# Shaping a minibinder against a Pectobacterium DUF3085 protein

The target is a DUF3085 domain-containing protein from Pectobacterium, possibly a single domain of it.

Target sequence: MIRLNKMELSDLSLSDYSVSSMTLSADHKTITLHADGATLFSINEMGDIFDSCDLIIESPNEIKISLYDHEEKKWMDNTVGDVLKDVCELLIDDDIFLRGFGLNTGMWMEIKILKPTDVTAILN

Starting minibinder, 74 residues: SSERRRLRRRLREKLRMAMVLYKRLQSGEIDPNHLDIIEETLEDAIELIRALGVDEELEEEVEARLRYIRRLQQ

The two are predicted to dock like this:
Amino acid sequence: MIRLNKMELSDLSLSDYSVSSMTLSADHKTITLHADGATLFSINEMGDIFDSCDLIIESPNEIKISLYDHEEKKWMDNTVGDVLKDVCELLIDDDIFLRGFGLNTGMWMEIKILKPTDVTAILN
Amino acid sequence: SSERRRLRRRLREKLRMAMVLYKRLQSGEIDPNHLDIIEETLEDAIELIRALGVDEELEEEVEARLRYIRRLQQ
């Protein structure tokens, strides 16, 4: 088990793994994403492989979920309520961007999580 | 420098993302969303390669893959 703080997350990749769940707590303050693996590049350029990842995001100002419309070449709101199947790109900065394909639509999907107060990952 | 380290990490992520999506394409899972995203990912990688000043061989390889993806979109 390894616990990563925000500064350590830049070396984390979820691109080869599936999302098994993504939940928002009842008080809307905690987002928890569970992936069935992770690769961490901080020690080994080839990457260290883990069997699971919990990405825990605290108190975001806003969560924006968008689907990419290939026909119109533009982003649209996630009114159909799709969820991430995978995380092909993870960007951790002041805001968090999760990009992957939607489980139900197969459309390219982006979840923007704005200005969280804390971000941690637990790797097993 | 720290900026060069950041750009290298970004490039590594873009190339891994492109590789993952390319494998899905090669397995016969052709999807217009995949092609659009592979194209954008390869364009981003080229920009990072140019910013890092890495050798022309890598840039040419990525450009060739980008041309191939664009042909599939035709």

The site combines strands bearing C88, E89, L91, F101 and W108 with neighboring loops and a helical stretch around S10. It offers both hydrophobic surface and acidic side chains, and the binder meets it with helices 1 and 2. All structures and outcomes here are computed rather than measured.

Each mutant is made from the best design so far, the baseline, and compared with it.

## Helix 1 and the target's strands

Does R9K cost the binder affinity? No, predicted affinity is preserved, and the baseline stays. On helix 1, the arginine's hydrogen bond to target S10 gives way to simple packing by lysine, which suggests that this particular bond adds little.

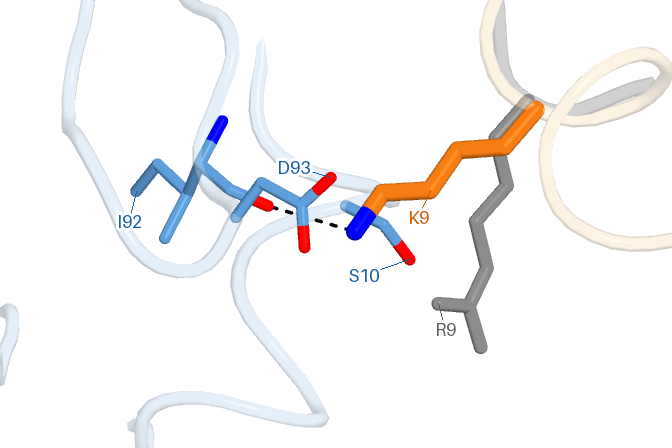
R9K near target S10, I92 and D93, with the old binder laid onto the new pose, the old side chain gray, the new one orange and target residues blue. Dashes in these pictures mark polar contacts in a single prediction; the text follows the consensus of the predictions, so the two can differ.

Would a colleague be right to expect poorer binding from M17L? No, it is predicted to bind more strongly and becomes the baseline. Methionine on helix 1 lies against target C88, E89 and W108, while leucine reaches only C88 and E89. Binder R16 also loses its salt bridge to target D16. Lost contacts hardly explain a gain, though the shorter side chain may fit more easily against the strands.

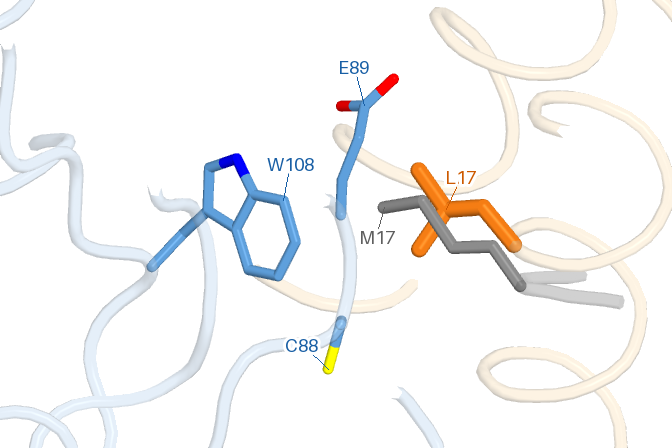
M17L beside target C88, E89 and W108.

## Around the target's H70 and F101

What does N33K/D36P do to target engagement? It probably strengthens it, and both mutations are carried forward. On helix 2, lysine keeps the asparagine's contact with target H70, while proline gives up the aspartate's glancing contact with Y68 and H70.

Binder I30 now meets target F101 as binder R24 leaves it, binder P32 leaves H70, and binder H34 hydrogen-bonds to the target's G106 backbone. Proline may help set the beginning of the helix, but neither mutation can be credited separately.

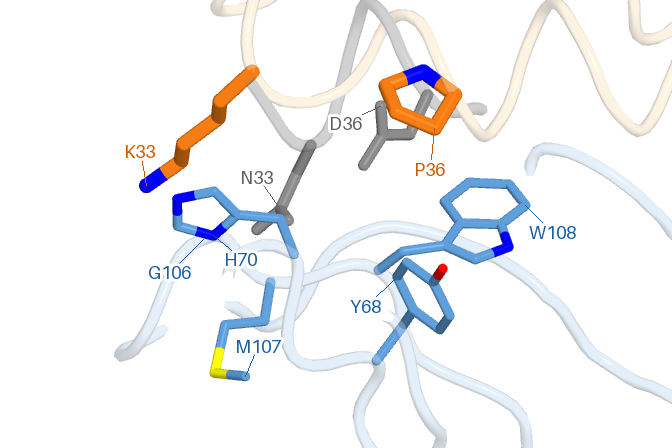
N33K/D36P with target Y68, H70, G106, M107 and W108.

Is affinity lost with L21E/K33A? Yes, the predicted loss is large. In the baseline, binder L21 rests against target F101 and binder K33 against H70. The mutant cannot be placed reliably, so its contacts are unknown. Burying a carboxylate against an aromatic ring is a plausible cost, though trimming the lysine could also matter.

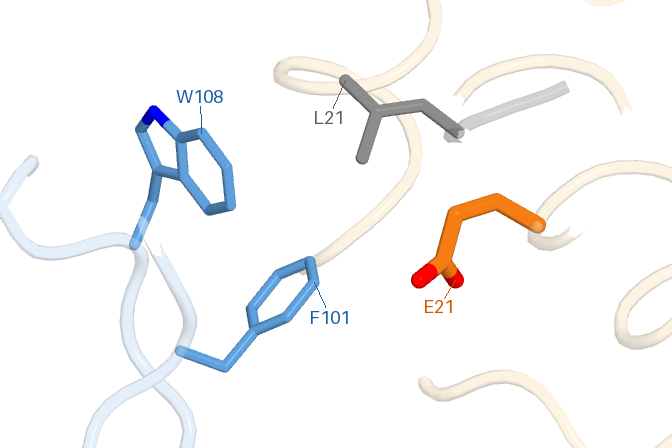
L21E with target F101 and W108.

## Around the target's S15 loop

Should we expect R16L to bind more poorly than the baseline? No, modelled binding is comparable, and arginine stays. Leucine keeps this helix 1 position's contact with target F41 and adds S15, while binder R12 gains contacts with F41 and the S10 backbone. In this design, packing seems to serve without a positive charge.

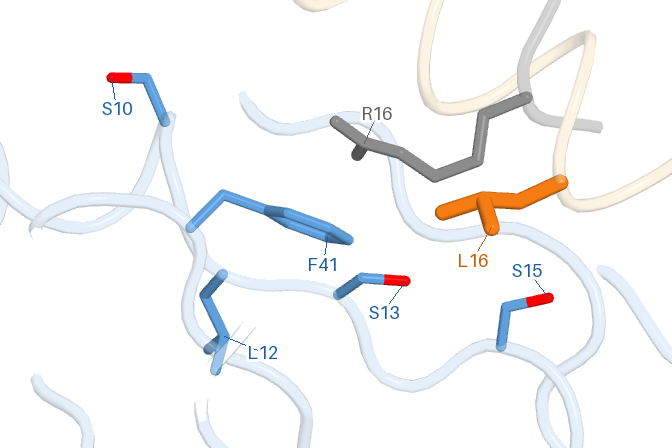
R16L among target S10, L12, S13, S15 and F41.

How does E13D/R24W affect engagement? It probably weakens it greatly, and no dependable bound arrangement emerges. Beforehand, binder E13 only brushes target S10, L90 and L91, whereas binder R24 forms a salt bridge with D86 and hydrogen-bonds to the S15 backbone. Tryptophan is bulky and cannot replace that charge pairing, but the shortened acid at position 13 may share the blame.

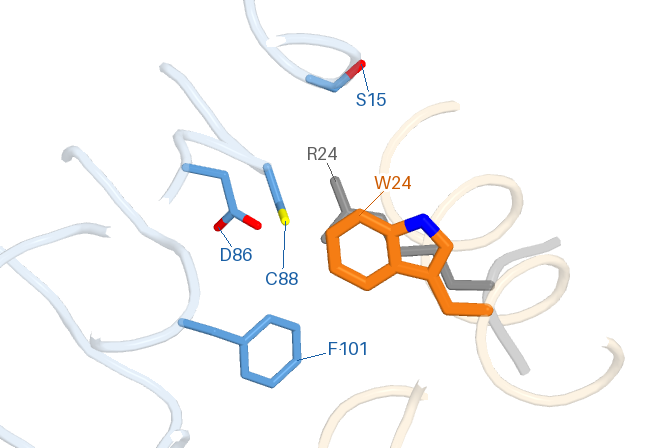
R24W with target S15, D86, C88 and F101.

Does V20I/H34F give up affinity? Yes, predicted affinity falls. Isoleucine on helix 1 adds target D16 to the valine's contact with S15. Phenylalanine on helix 2 keeps target F101 and gains H70, but loses the histidine's contact with M107 and its hydrogen bond to the G106 backbone. Losing the polar ring may be the cost, despite new hydrogen bonds from binder E13 to target S13 and S15, but the mutations are not separated here.

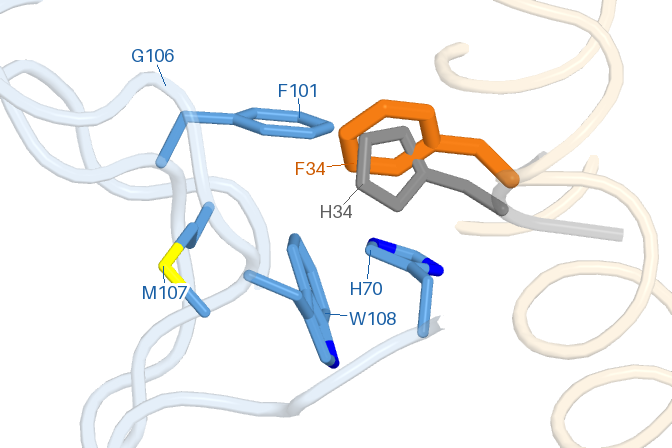
H34F with target H70, F101, G106, M107 and W108.

## Facing the target's C88

Is it true that L17S/Y22M binds more poorly? No, it is predicted to bind more strongly, and both mutations join the baseline. Leucine's packing against target C88 and E89 is replaced by a serine hydrogen bond to the C88 backbone. Neither residue at binder position 22 keeps a lasting hold on the target.

Further along helix 1, R6 gains a salt bridge to target D93, R9 a hydrogen bond to target S10, and R12 a contact with target F41. A smaller residue may let the helix settle better, although the gain belongs to the pair.

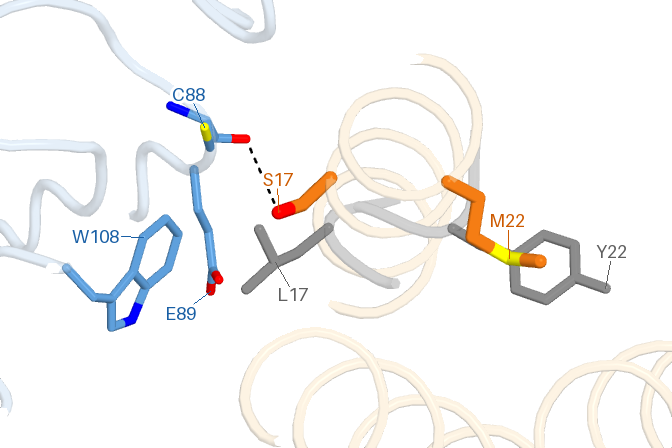
L17S/Y22M with target C88, E89 and W108.

What follows for engagement from R16T/V20L? Probably no change, so neither mutation is kept. Arginine hydrogen-bonds to target S13 and leans on S13 and F41, while threonine merely grazes S15. Leucine adds target C88 to the valine's contact with D16, and binder E13 loses its bond to S15. The gains and losses may offset each other.

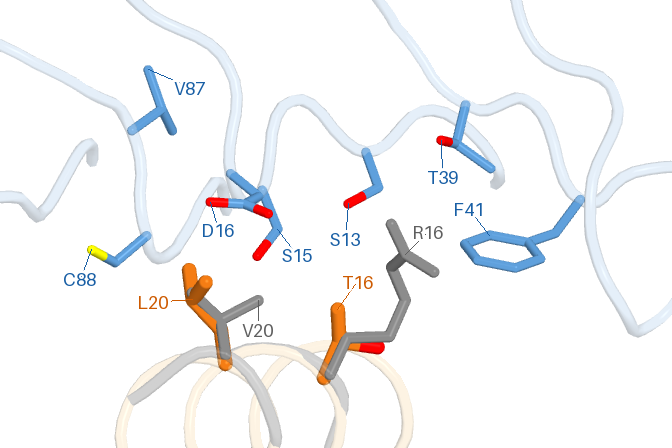
R16T/V20L near target S13, S15, D16, F41 and C88.

## The N-terminal turns of helix 1

Does R6P lower affinity? Yes, computed affinity drops. Binder R6 forms a salt bridge with target D93, and proline makes no sustained contact in its place. The missing charge pair is a likely cause, and proline, lacking a backbone NH, may also disturb the helix.

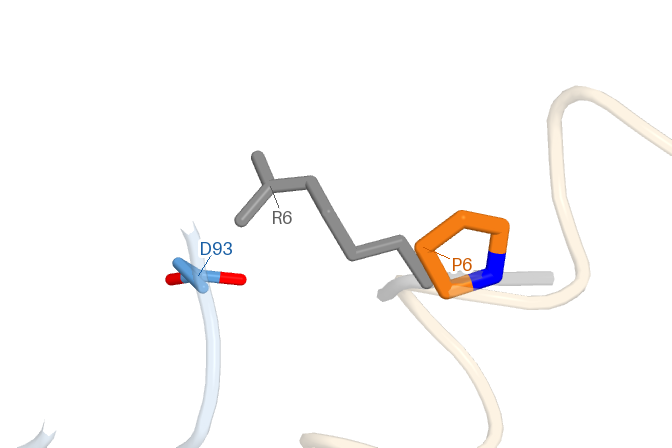
R6P with target D93.

Would a colleague be justified in expecting weaker binding from R6H/K33L? Yes, the prediction agrees. Histidine, shorter than arginine and mostly neutral, also loses the link to target D93. Leucine preserves the lysine's contact with target H70, but binder H34 loses its bond to the G106 backbone. The result fits a useful role for R6, without clearing K33L.

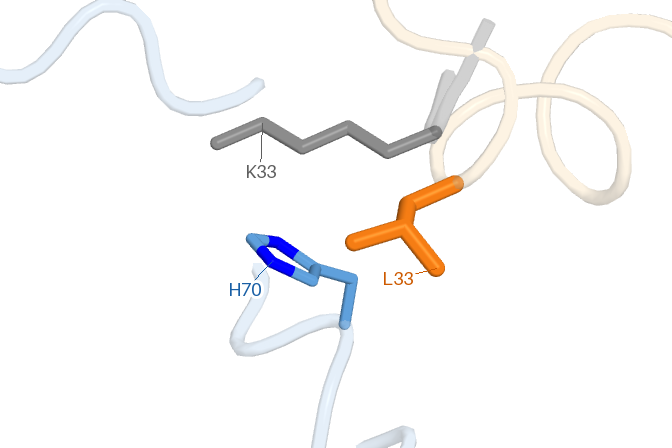
K33L beside target H70.

What is the consequence of R9H for engagement? It is probably stronger, and this mutant becomes the baseline. Arginine hydrogen-bonds to target S10 and pairs with D11. Histidine gives up that salt bridge but stays against S10 and hydrogen-bonds to the backbones of S10 and I92.

Binder R12 trades its own D11 salt bridge for a bond to the S10 backbone, and binder S17 loses its bond to target C88. The compact ring may bridge these separate target segments better than flexible arginine or lysine can.

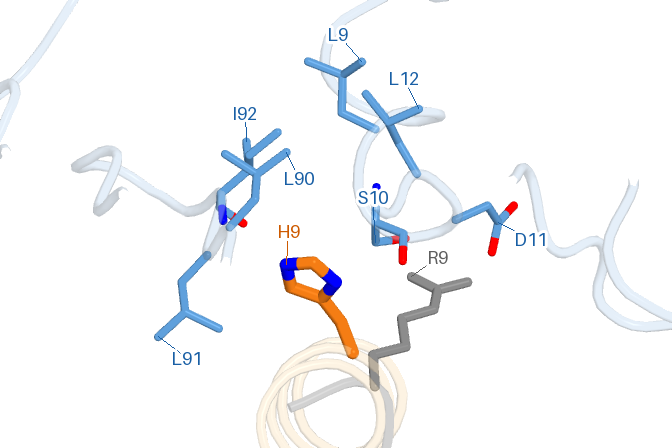
R9H among target S10, D11, L90, L91 and I92.

## Against the target's E89 and W108

Does V20I/I37V sacrifice affinity? No, predicted affinity holds, and the baseline is unchanged. Isoleucine at position 20 adds target S15 to the existing D16 contact, and valine on helix 2 still reaches target W108. Both swaps retain branched, hydrophobic side chains, which may be why they are tolerated.

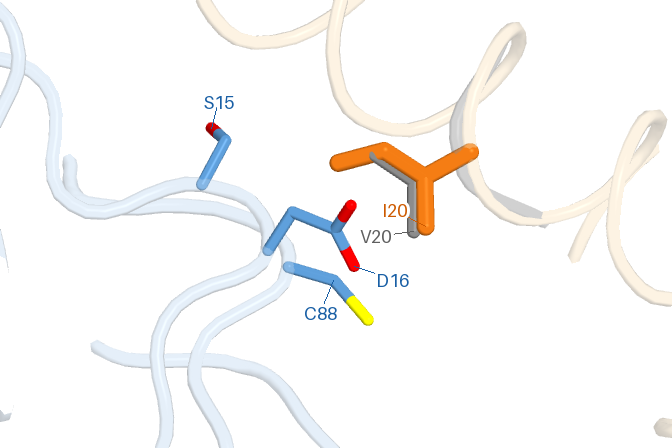
V20I with target S15, D16 and C88.

Is S17Q a poorer binder than the baseline? Yes, it is predicted to be far poorer. Serine touches target C88, while glutamine extends to E89 and W108 as well, much as the original methionine does. The added contacts may reflect crowding, or a polar amide buried without a good partner.

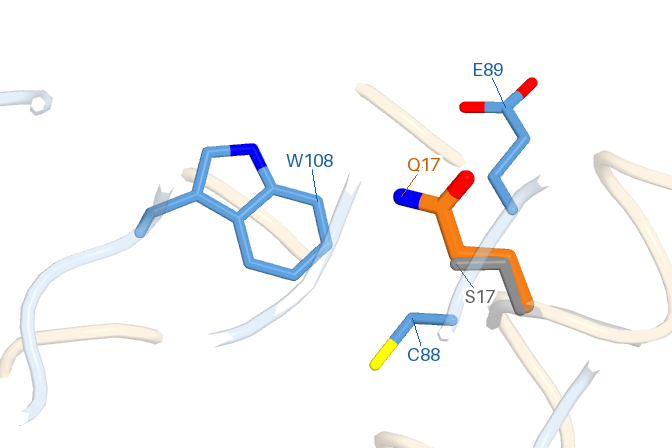
S17Q beside target C88, E89 and W108.

How does engagement respond to S17Q/P36D? It is probably much weaker. Glutamine again spreads from target C88 to E89 and W108, and binder E13 loses its hold on target S13. Aspartate hydrogen-bonds to target H70 where proline has no stable contact, but this does not rescue the design.

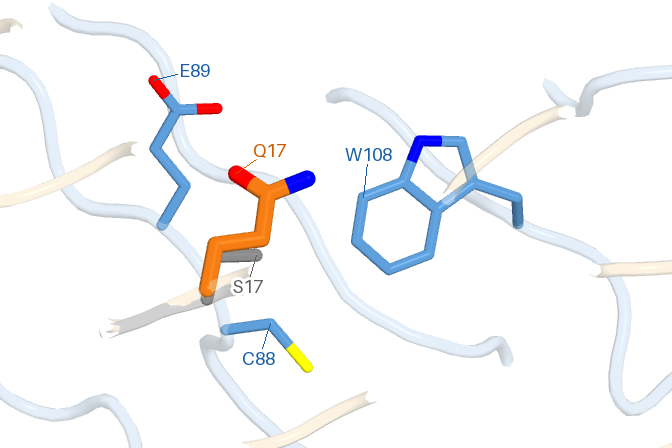
S17Q in the S17Q/P36D mutant, with target C88, E89 and W108.

Does S17Q/V20I lose affinity? Yes, predicted affinity falls, though less steeply than with S17Q alone. Glutamine makes the same added contacts with target E89 and W108, and isoleucine reaches S15 as well as D16. That extra packing may soften the penalty.

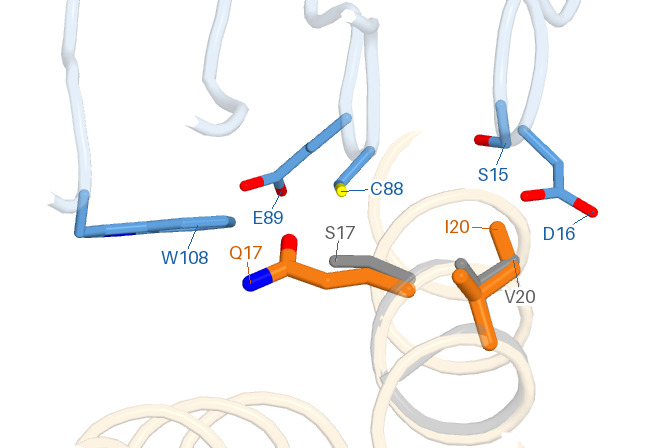
S17Q/V20I with target S15, D16, C88, E89 and W108.

Is it fair to suspect that K14E/I37T binds more poorly? Yes, modelled binding is far weaker. Binder K14 forms a salt bridge with target E89 while sitting near the positive R99. Glutamate reverses this, pairing with R99 but facing a like charge at E89. Threonine still touches target W108, though it is more polar than isoleucine. Either the repulsion or the loss of hydrophobic character could be responsible.

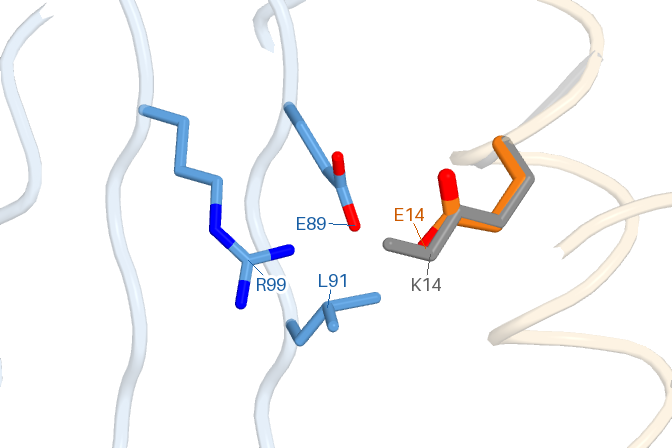
K14E with target E89, L91 and R99.

What should S17I do to engagement? It probably weakens it sharply. Isoleucine adds target E89 to the serine's contact with C88, but binder H9 loses its bond to the I92 backbone, and binder R6 and R10 lose their packing against target D93 and L91, respectively. Since both polar glutamine and nonpolar isoleucine do badly, bulk seems the likelier problem.

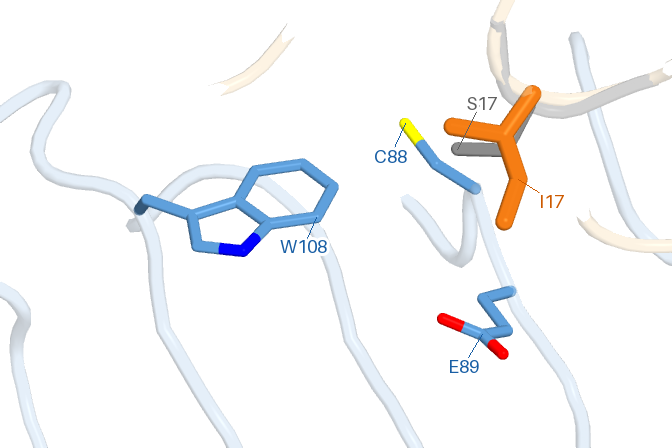
S17I beside target C88, E89 and W108.

## The interface as a whole

The best design is the R9H mutant, which carries R9H/M17S/Y22M/N33K/D36P relative to the start. It is predicted to bind far better than the starting design, and its interface is modelled with confidence.

Final sequence: SSERRRLRHRLREKLRSAMVLMKRLQSGEIDPKHLPIIEETLEDAIELIRALGVDEELEEEVEARLRYIRRLQQ

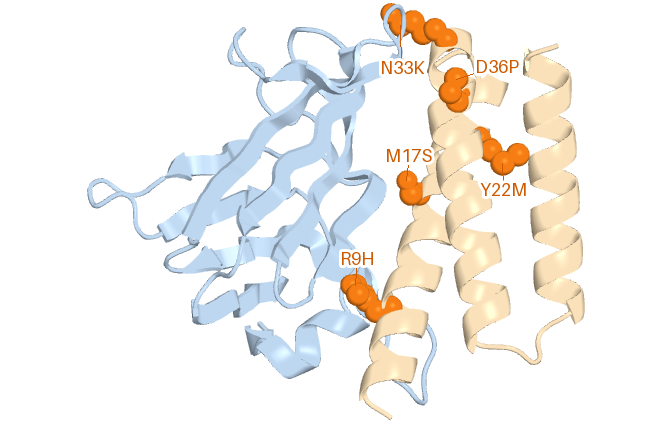
The final complex, with the target pale blue, the binder pale orange and side chains that differ from the start as orange spheres.

The predictions favor a helix 1 with a small residue at position 17, facing target C88. Serine outperforms glutamine and isoleucine there despite touching less of the target. They also favor histidine at position 9, linking the target's S10 and I92 backbones, and arginine at position 6, opposite target D93. Binder K14 pairs with target E89, binder R24 with D16 and D86, and binder E13 hydrogen-bonds to S13, S15 and the L90 backbone. These look worth keeping, though the evidence comes from double mutants.

The same caution applies at the aromatic patch of target F101 and W108, where the favored design places hydrophobic L21 and I37 along with H34. Binder I30 also covers F101 but is untested, and K33, which arrives together with P36, lies against target H70. Binder positions 16 and 20 appear more forgiving.

The predictions argue against bulk at binder position 17 and proline at 6. More tentatively, they discourage acids at 14 or 21, a shorter acid at 13, tryptophan at 24, phenylalanine at 34 and a polar residue at 37. Overall, they favor positive charges opposite the target's acids, hydrophobic side chains over its aromatic rings, and very little side chain where helix 1 crosses C88.